Q: The target is a cupin domain protein from Eubacteriales: MYKYAGKILDLPLDTENNFIENSEKRIVFGPNGRFWDNNVMRSFTLHPMVKSVVHSHKWSHLMICLYGQGQFVVGDDVVDVEQGVWAYIPPDVPHYFVNHSEDKDFTFLCIVPPEGEVNPLQPL

The starting nanobody, numbered sequentially along its chain, is: QLQLVESGGGLVQAGGSLRLSCTASGSTDDMGWFRQGPGKEREFVAVISGSHDTTYYVDSVKGRFTISRDNAKNTLYLQMNSLKSEDTAVYYCAASVGLGGGFKYWGKGTRVTVSS

Co-folded model of the target and the binder:
């Protein structure tokens, strides 16, 4: 069995740094033994009817939808998202994520630099 | 259906202050200010979240502008201090309602001109 492969759903939930209520967050790749020192790939699953809190930061996001449907709101634009849709979210642009399905999960990958793994409620 | 009406724009000298207001005709979730300068695309200025009143600002206005709202009056404010010529723009109030569609509702804008 190859030891550097696995299912995302078998990775640990990150409950300490997950600030989207009614969601699941998992670190897929990143520093601290996750094979990527310069970036962090997070997997987010938003449960039905979840809207994240609007954020704006000095780092960008690279986004790829894995499953389900939803929206990425980026500044004054709305991206309708389904499996395979990608988006780039520039720095300093307000954004949030929506699962407007009544009964299905919405799962996407989000890649940020390591400074994007800070708790927004903690001072730097 | 939801209407947003901005006010408080005008001509001001650099270093001066203005306070913009935006009155909503009904309940909103997130609200924010965007602006469009001459020959530029519309850009984000400031946002206040509906759930926690958490605020975010574009870097160029941080420390100079303050967003706030009075839910009893359905009114959003932008206090603009230490104004610069690059702040010259039409300022738009925007709001979200419900889950889909993002900032779906927009005012007609109020013009701010900062003279040097």
């Amino acid at each position: 069995m190859y030891k550097y492969a696995g299912k995302i759903l078998d990775l640990p939930l990150d409950t300490e740094n997950n600030f989207i209520e009614n969601s699941e967050k998992r670190i897929v790749f990143g520093p601290n033994g996750r094979f990527w020192d310069n970036n962090v790939m997070r997997s987010f699953t938003l449960h039905p009817m979840v809207k994240s809190v609007v954020h704006s930061h000095k780092w960008s996001h690279l986004m790829i939808c894995l499953y389900g449907q939803g929206q990425f709101v980026v500044g004054d634009d709305v991206v309708d998202v389904e499996q395979g849709v990608w988006a780039y979210i520039p720095p300093d642009v307000p954004h949030y994520f929506v699962n407007h399905s009544e009964d299905k999960d919405f799962t996407f990958l989000c890649i940020v630099p390591p400074e994007g793994e800070v708790n927004p409620l903690q001072p730097l | 259906q939801l209407q947003l009406v901005e006010s408080g724009g005008g001509l001001v000298q650099a270093g001066g202050s203005l306070r913009l207001s935006c009155t909503a005709s009904g309940s909103t979730d997130d609200m924010g200010w965007f602006r469009q300068g001459p020959g530029k695309e519309r850009e984000f200025v400031a946002v206040i979240s509906g759930s926690h009143d958490t605020t975010y600002y574009v870097d160029s206005v941080k420390g100079r502008f303050t967003i706030s709202r009075d839910n009893a009056k359905n009114t959003l404010y932008l206090q603009m201090n230490s104004l610069k010529s690059e702040d010259t723009a039409v300022y738009y109030c925007a709001a979200s309602v419900g889950l889909g569609g993002g900032f779906k509702y927009w005012g007609k804008g109020t013009r701010v001109t900062v003279s040097s």

A: All structures and outcomes here are computed predictions, untested by experiment.

Q: What happens on changing the binder's histidine 52 to lysine?

A: The calculation favors it, and this candidate becomes the parent sequence. His52 only grazes target Val53, and Lys52 has no lasting contact with the target, so the contacts do not explain the gain.

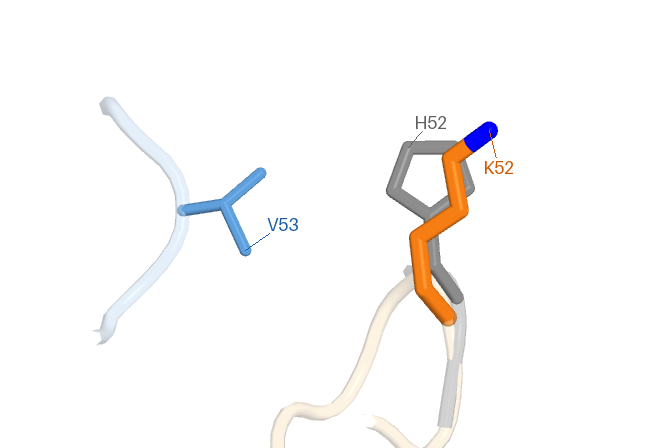
Histidine 52 to lysine near target Val53, with the old side chain gray, the new one orange and target residues blue. The close-ups each come from a single predicted structure, whose polar contacts are dashed; the text goes by what most predictions agree on, which may be fewer bonds.

Q: What about serine 49 to alanine with leucine 99 to valine?

A: The pair is strongly disfavored. In the parent sequence, Ser49 brushes target Val53 and Val54, while Leu99 rests against target Met49, Lys51 and His100. The candidate has no reliable predicted placement. Valine may be too short to replace leucine, but neither mutation is isolated.

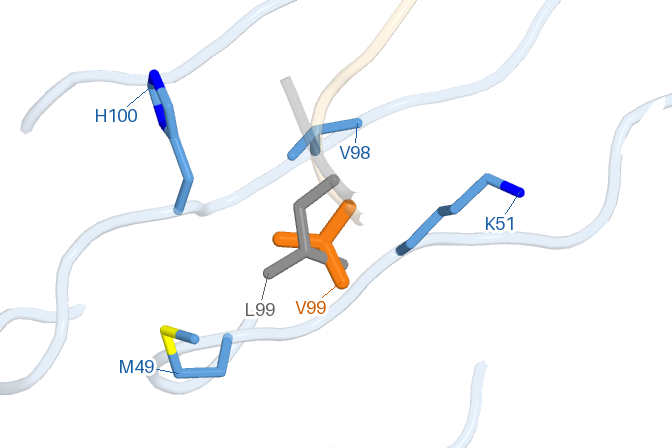
Leucine 99 to valine, overlaid on the parent pose beside target Met49, Lys51 and His100.

Q: And serine 49 to methionine with serine 96 to tyrosine?

A: The calculation heavily disfavors this candidate. Ser49 lightly meets the two target valines, as Ser96 does target Lys51 and Tyr96. Larger side chains may crowd these spots, though the modelled complex is too uncertain to tell.

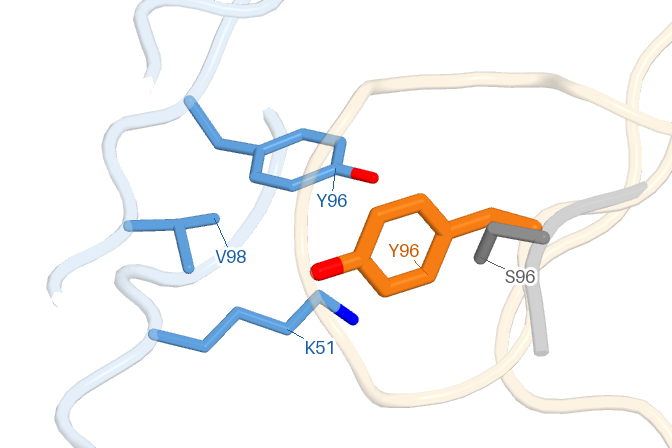
Serine 96 to tyrosine on the parent pose, with target Lys51, Tyr96 and Val98.

Q: How does aspartate 30 to arginine fare with serine 96 to asparagine?

A: It is disfavored by a wide margin, with no dependable pose. Binder Asp30 forms a salt bridge with target Lys51 and sits against target Val54. Arginine would put like charges together, a plausible cause, although Asn96 may contribute.

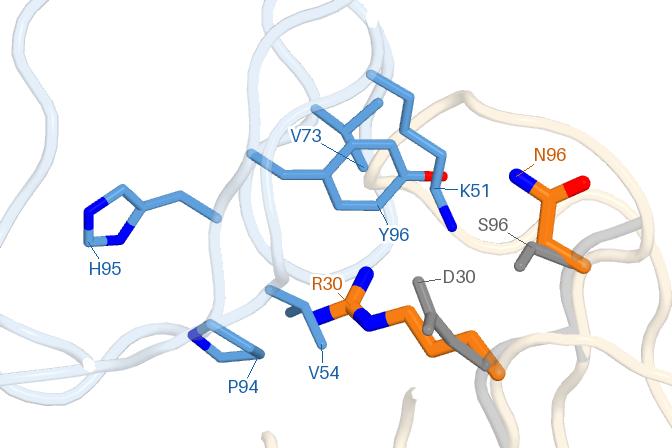
Aspartate 30 to arginine and serine 96 to asparagine on the parent pose, near target Lys51, Val54 and Tyr96.

Q: Suppose we change leucine 99 to isoleucine and glycine 102 to glutamate?

A: That is strongly disfavored, and the new contacts cannot be assigned. Binder Gly102 skims target Gln71, Val73, Val78 and Tyr96, a largely nonpolar patch that may not accommodate a charged side chain. Isoleucine branches nearer the backbone than leucine and could also disturb packing.

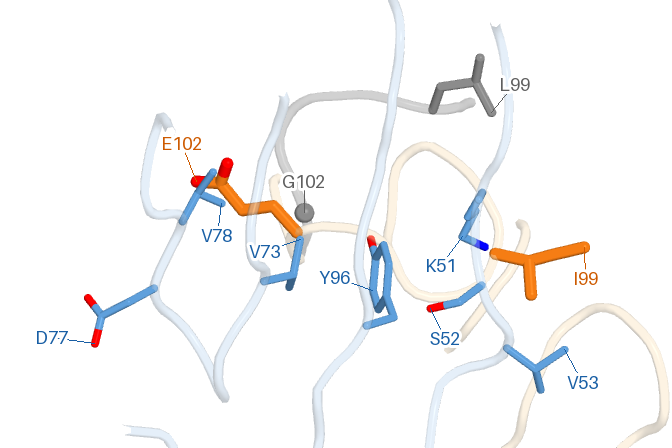
Leucine 99 to isoleucine and glycine 102 to glutamate on the parent pose, near target Lys51, Val73, Val78 and Tyr96.

Q: What of glycine 98 to arginine with phenylalanine 103 to leucine?

A: The calculation sharply disfavors them and settles on no clear pose. Gly98 has only glancing contact with target Lys51, as does Phe103 with target Val73, Gly75 and Tyr96. Such light contacts explain little, though arginine might repel that lysine or alter the binder's loop.

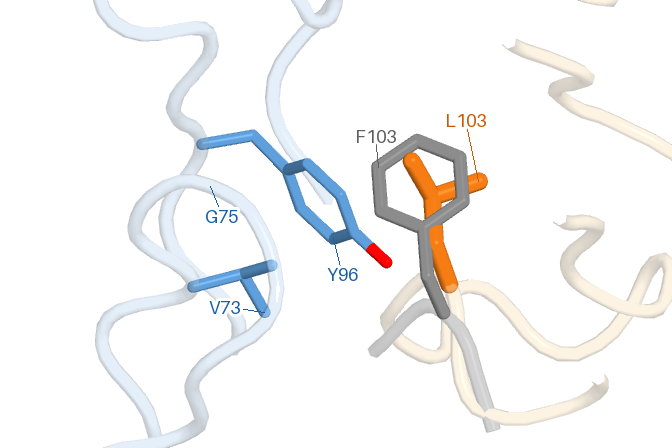
Phenylalanine 103 to leucine on the parent pose, with target Val73, Gly75 and Tyr96.

Q: And tyrosine 56 to histidine with serine 96 to methionine?

A: This candidate is also greatly disfavored. Binder Tyr56 lies against target His55 and Ser56 and hydrogen-bonds to the backbone of target Pro120. Histidine's smaller ring may not span those contacts, or Met96 may fit poorly. Without a trustworthy pose, both remain inferences.

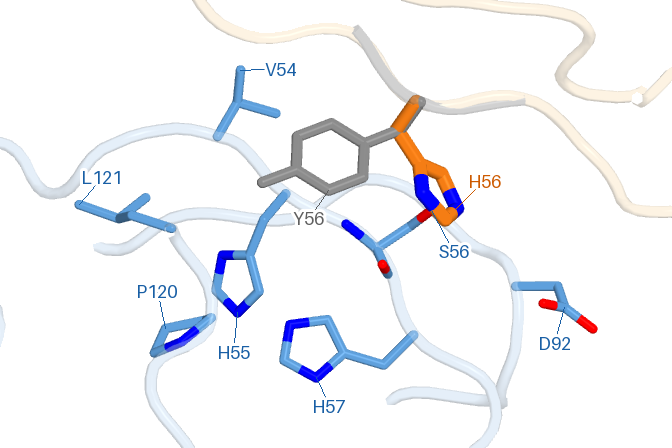
Tyrosine 56 to histidine on the parent pose, with target His55, Ser56 and Pro120.

Q: How about serine 51 to phenylalanine with glycine 101 to tyrosine?

A: They are strongly disfavored, leaving the binder's placement uncertain. Ser51 just reaches target Val53, and Gly101 makes a backbone hydrogen bond to target Gln71. Glycine permits unusual backbone angles, so replacing it could disrupt that bond, and either new ring might lack room.

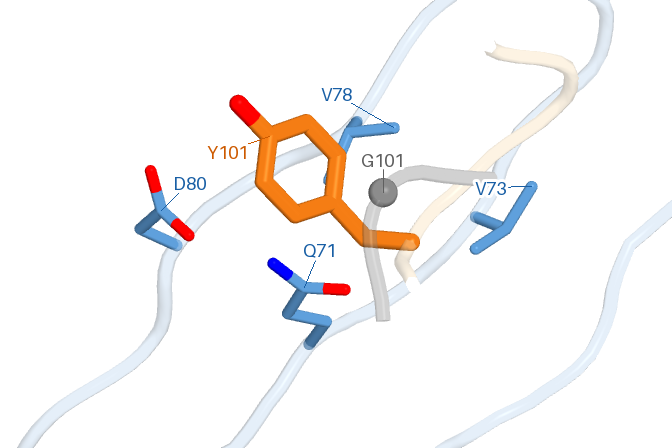
Glycine 101 to tyrosine on the parent pose, with target Gln71, Val73 and Val78.

Q: What does leucine 99 to valine do alongside glycine 101 to glutamine?

A: The calculation disfavors it heavily and gives no reliable complex. Both Leu99's packing and Gly101's hydrogen bond to target Gln71 may suffer, but their contributions cannot be separated.

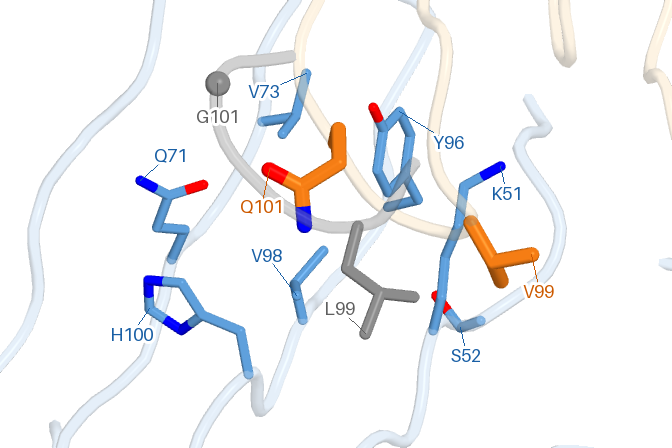
Leucine 99 to valine and glycine 101 to glutamine on the parent pose, near target Lys51, Gln71 and His100.

Q: And aspartate 30 to tryptophan with serine 96 to glutamine?

A: Again the candidate is strongly disfavored, with its pose unresolved. Neutral tryptophan cannot replace the salt bridge to target Lys51. Losing the negative charge would fit the arginine result too, although both candidates also alter binder Ser96.

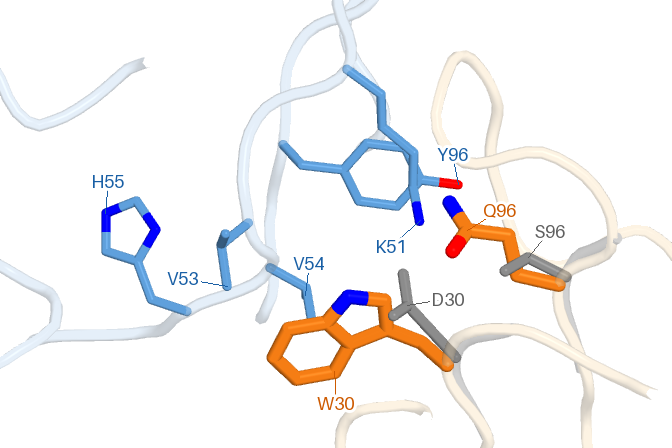
Aspartate 30 to tryptophan and serine 96 to glutamine on the parent pose, near target Lys51, Val54 and Tyr96.

Q: What about aspartate 53 to glycine with glycine 100 to lysine?

A: This pair is favored by the calculation, and both mutations join Lys52 in the parent sequence. Binder position 53 has no persistent target contact before or after. Gly100 merely brushes target Gln71 and His100, whereas Lys100 packs against that histidine. Its long side chain may add useful contact surface, but Gly53 could share the credit.

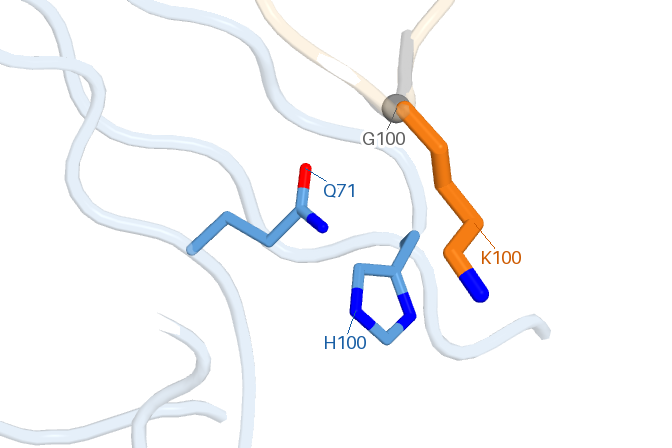
Glycine 100 to lysine, with target Gln71 and His100.

Q: How does serine 49 to leucine fare with leucine 99 to glycine?

A: It is heavily disfavored, and no convincing pose emerges. Glycine removes the side chain that covers target Met49, Lys51 and His100, while Leu49 may crowd target Val53 and Val54.

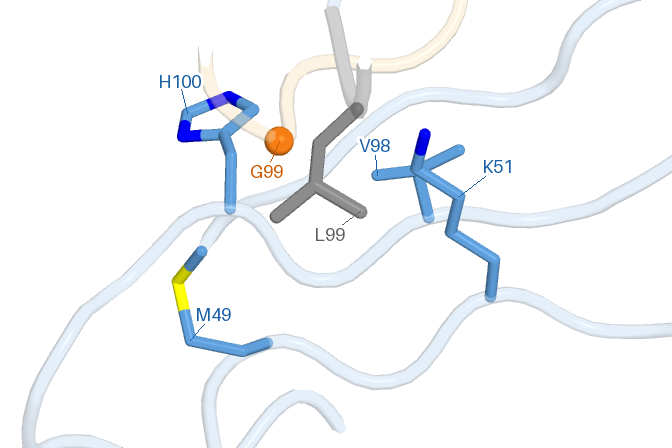
Leucine 99 to glycine, with target Met49, Lys51 and His100.

Q: And tyrosine 56 to valine with glycine 102 to phenylalanine?

A: The calculation strongly disfavors this candidate and cannot place it reliably. Valine lacks both the ring that meets target His55 and Ser56 and the hydroxyl for bonding to target Pro120. Phe102 may also be too bulky beside target Val73 and Val78.

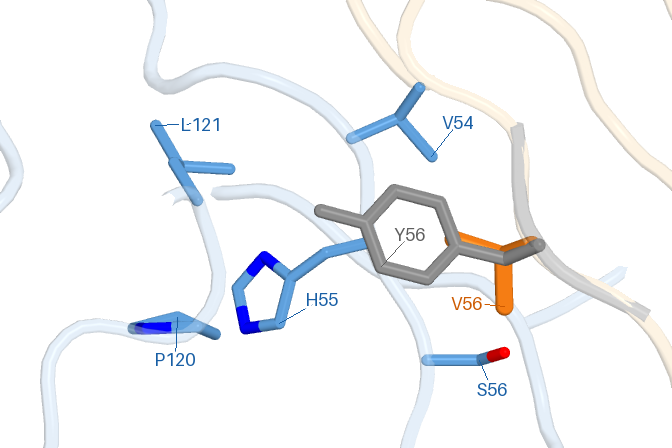
Tyrosine 56 to valine on the parent pose, with target His55, Ser56 and Pro120.

Q: What of threonine 54 to tyrosine with tyrosine 56 to phenylalanine?

A: The calculation favors them, and both enter the parent sequence. Where Thr54 only grazes target Val53 and Val54, Tyr54 packs against target Val53, Leu121 and Leu124. Phe56 loses the hydrogen bond to target Pro120, but keeps target His55 and Ser56 and adds Val54 and Leu121. Binder Lys52, which by this stage rests on target Val53, loses that contact. Broader hydrophobic packing plausibly outweighs these losses, though neither mutation is assessed alone.

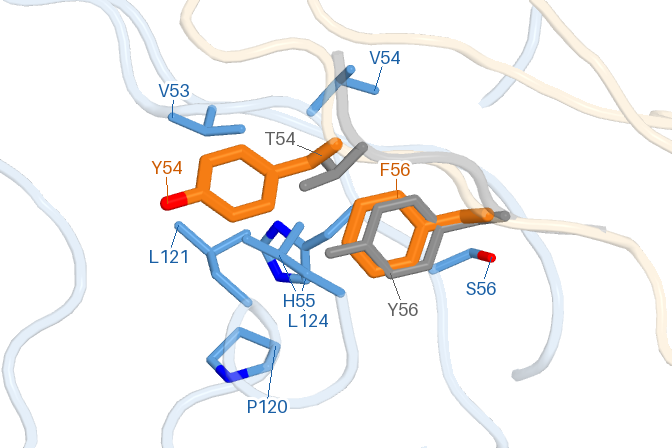
Threonine 54 to tyrosine and tyrosine 56 to phenylalanine, with target Val53, Val54, His55, Leu121 and Leu124.

Q: Suppose we change valine 47 to tyrosine and phenylalanine 103 to serine?

A: That is disfavored by a large margin, with no dependable placement. Binder Val47 nestles against target Val54, where tyrosine may not fit. Ser103 also gives up the ring lying near target Val73 and Tyr96.

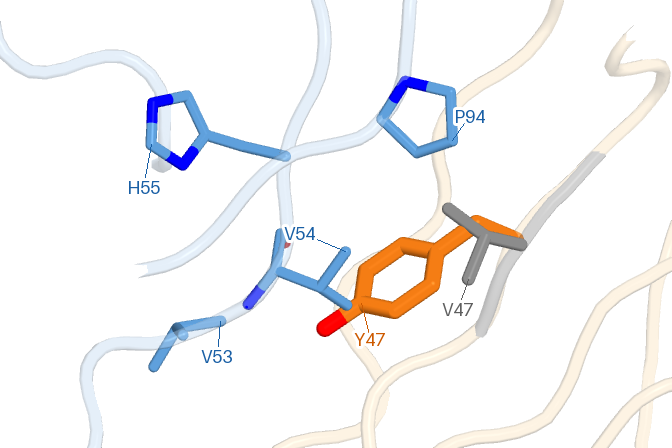
Valine 47 to tyrosine on the parent pose, with target Val53, Val54, His55 and Pro94.

Q: And serine 49 to methionine by itself?

A: Even alone, it is strongly disfavored by the calculation. Ser49 lightly touches target Val53 and Val54, but Met49 finds no stable partner. The binder shifts, losing the packing of Asp30 on target Val54 and of Phe34 on target Gly75. This suggests little room at position 49, consistent with the earlier methionine and leucine candidates. Crowding would not explain the alanine candidate, which also changes binder Leu99.

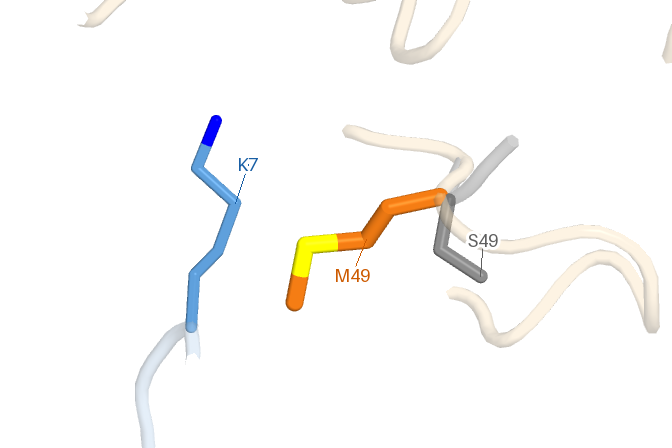
Serine 49 to methionine, with the parent binder overlaid on the new pose and target Lys7 drawn.

Q: Which candidate is best overall?

A: It combines histidine 52 to lysine, aspartate 53 to glycine, threonine 54 to tyrosine, tyrosine 56 to phenylalanine and glycine 100 to lysine. The calculation greatly favors it over the start and predicts its interface with confidence.

Its sequence is: QLQLVESGGGLVQAGGSLRLSCTASGSTDDMGWFRQGPGKEREFVAVISGSKGYTFYVDSVKGRFTISRDNAKNTLYLQMNSLKSEDTAVYYCAASVGLKGGFKYWGKGTRVTVSS

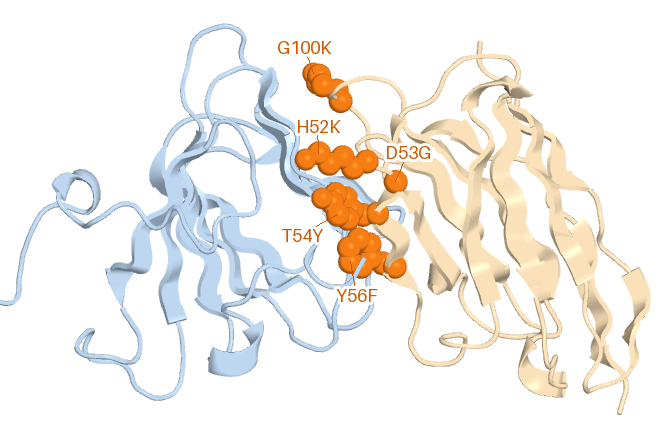
The whole complex, with the target pale blue, the binder pale orange and side chains that differ from the start as orange spheres.

Q: What does this target want from a binder?

A: The predictions favor aromatic side chains at binder positions 54 and 56, covering the target's hydrophobic loop residues Val53, Val54, Leu121 and Leu124. They also favor keeping an acidic residue at 30 opposite target Lys51, leucine at 99 against target Met49, Lys51 and His100, and glycine at 101 for the backbone bond to target Gln71. Lysine at 100 adds packing on target His100.

In the model, binder Arg42 and Asp59 form salt bridges with target Asp76 and Lys58, respectively. Binder Phe34, Phe44, Val47 and Trp106 supply further packing. Of these six, only Val47 is varied.

The clearest thing to avoid is methionine at binder position 49, and probably similar bulk there. More tentatively, because the evidence comes from paired mutations, the predictions disfavor enlarging binder Val47, Ser51, Ser96, Gly98, Gly101 or Gly102, replacing Asp30 or Leu99, and shrinking the aromatic side chains at 56 and 103.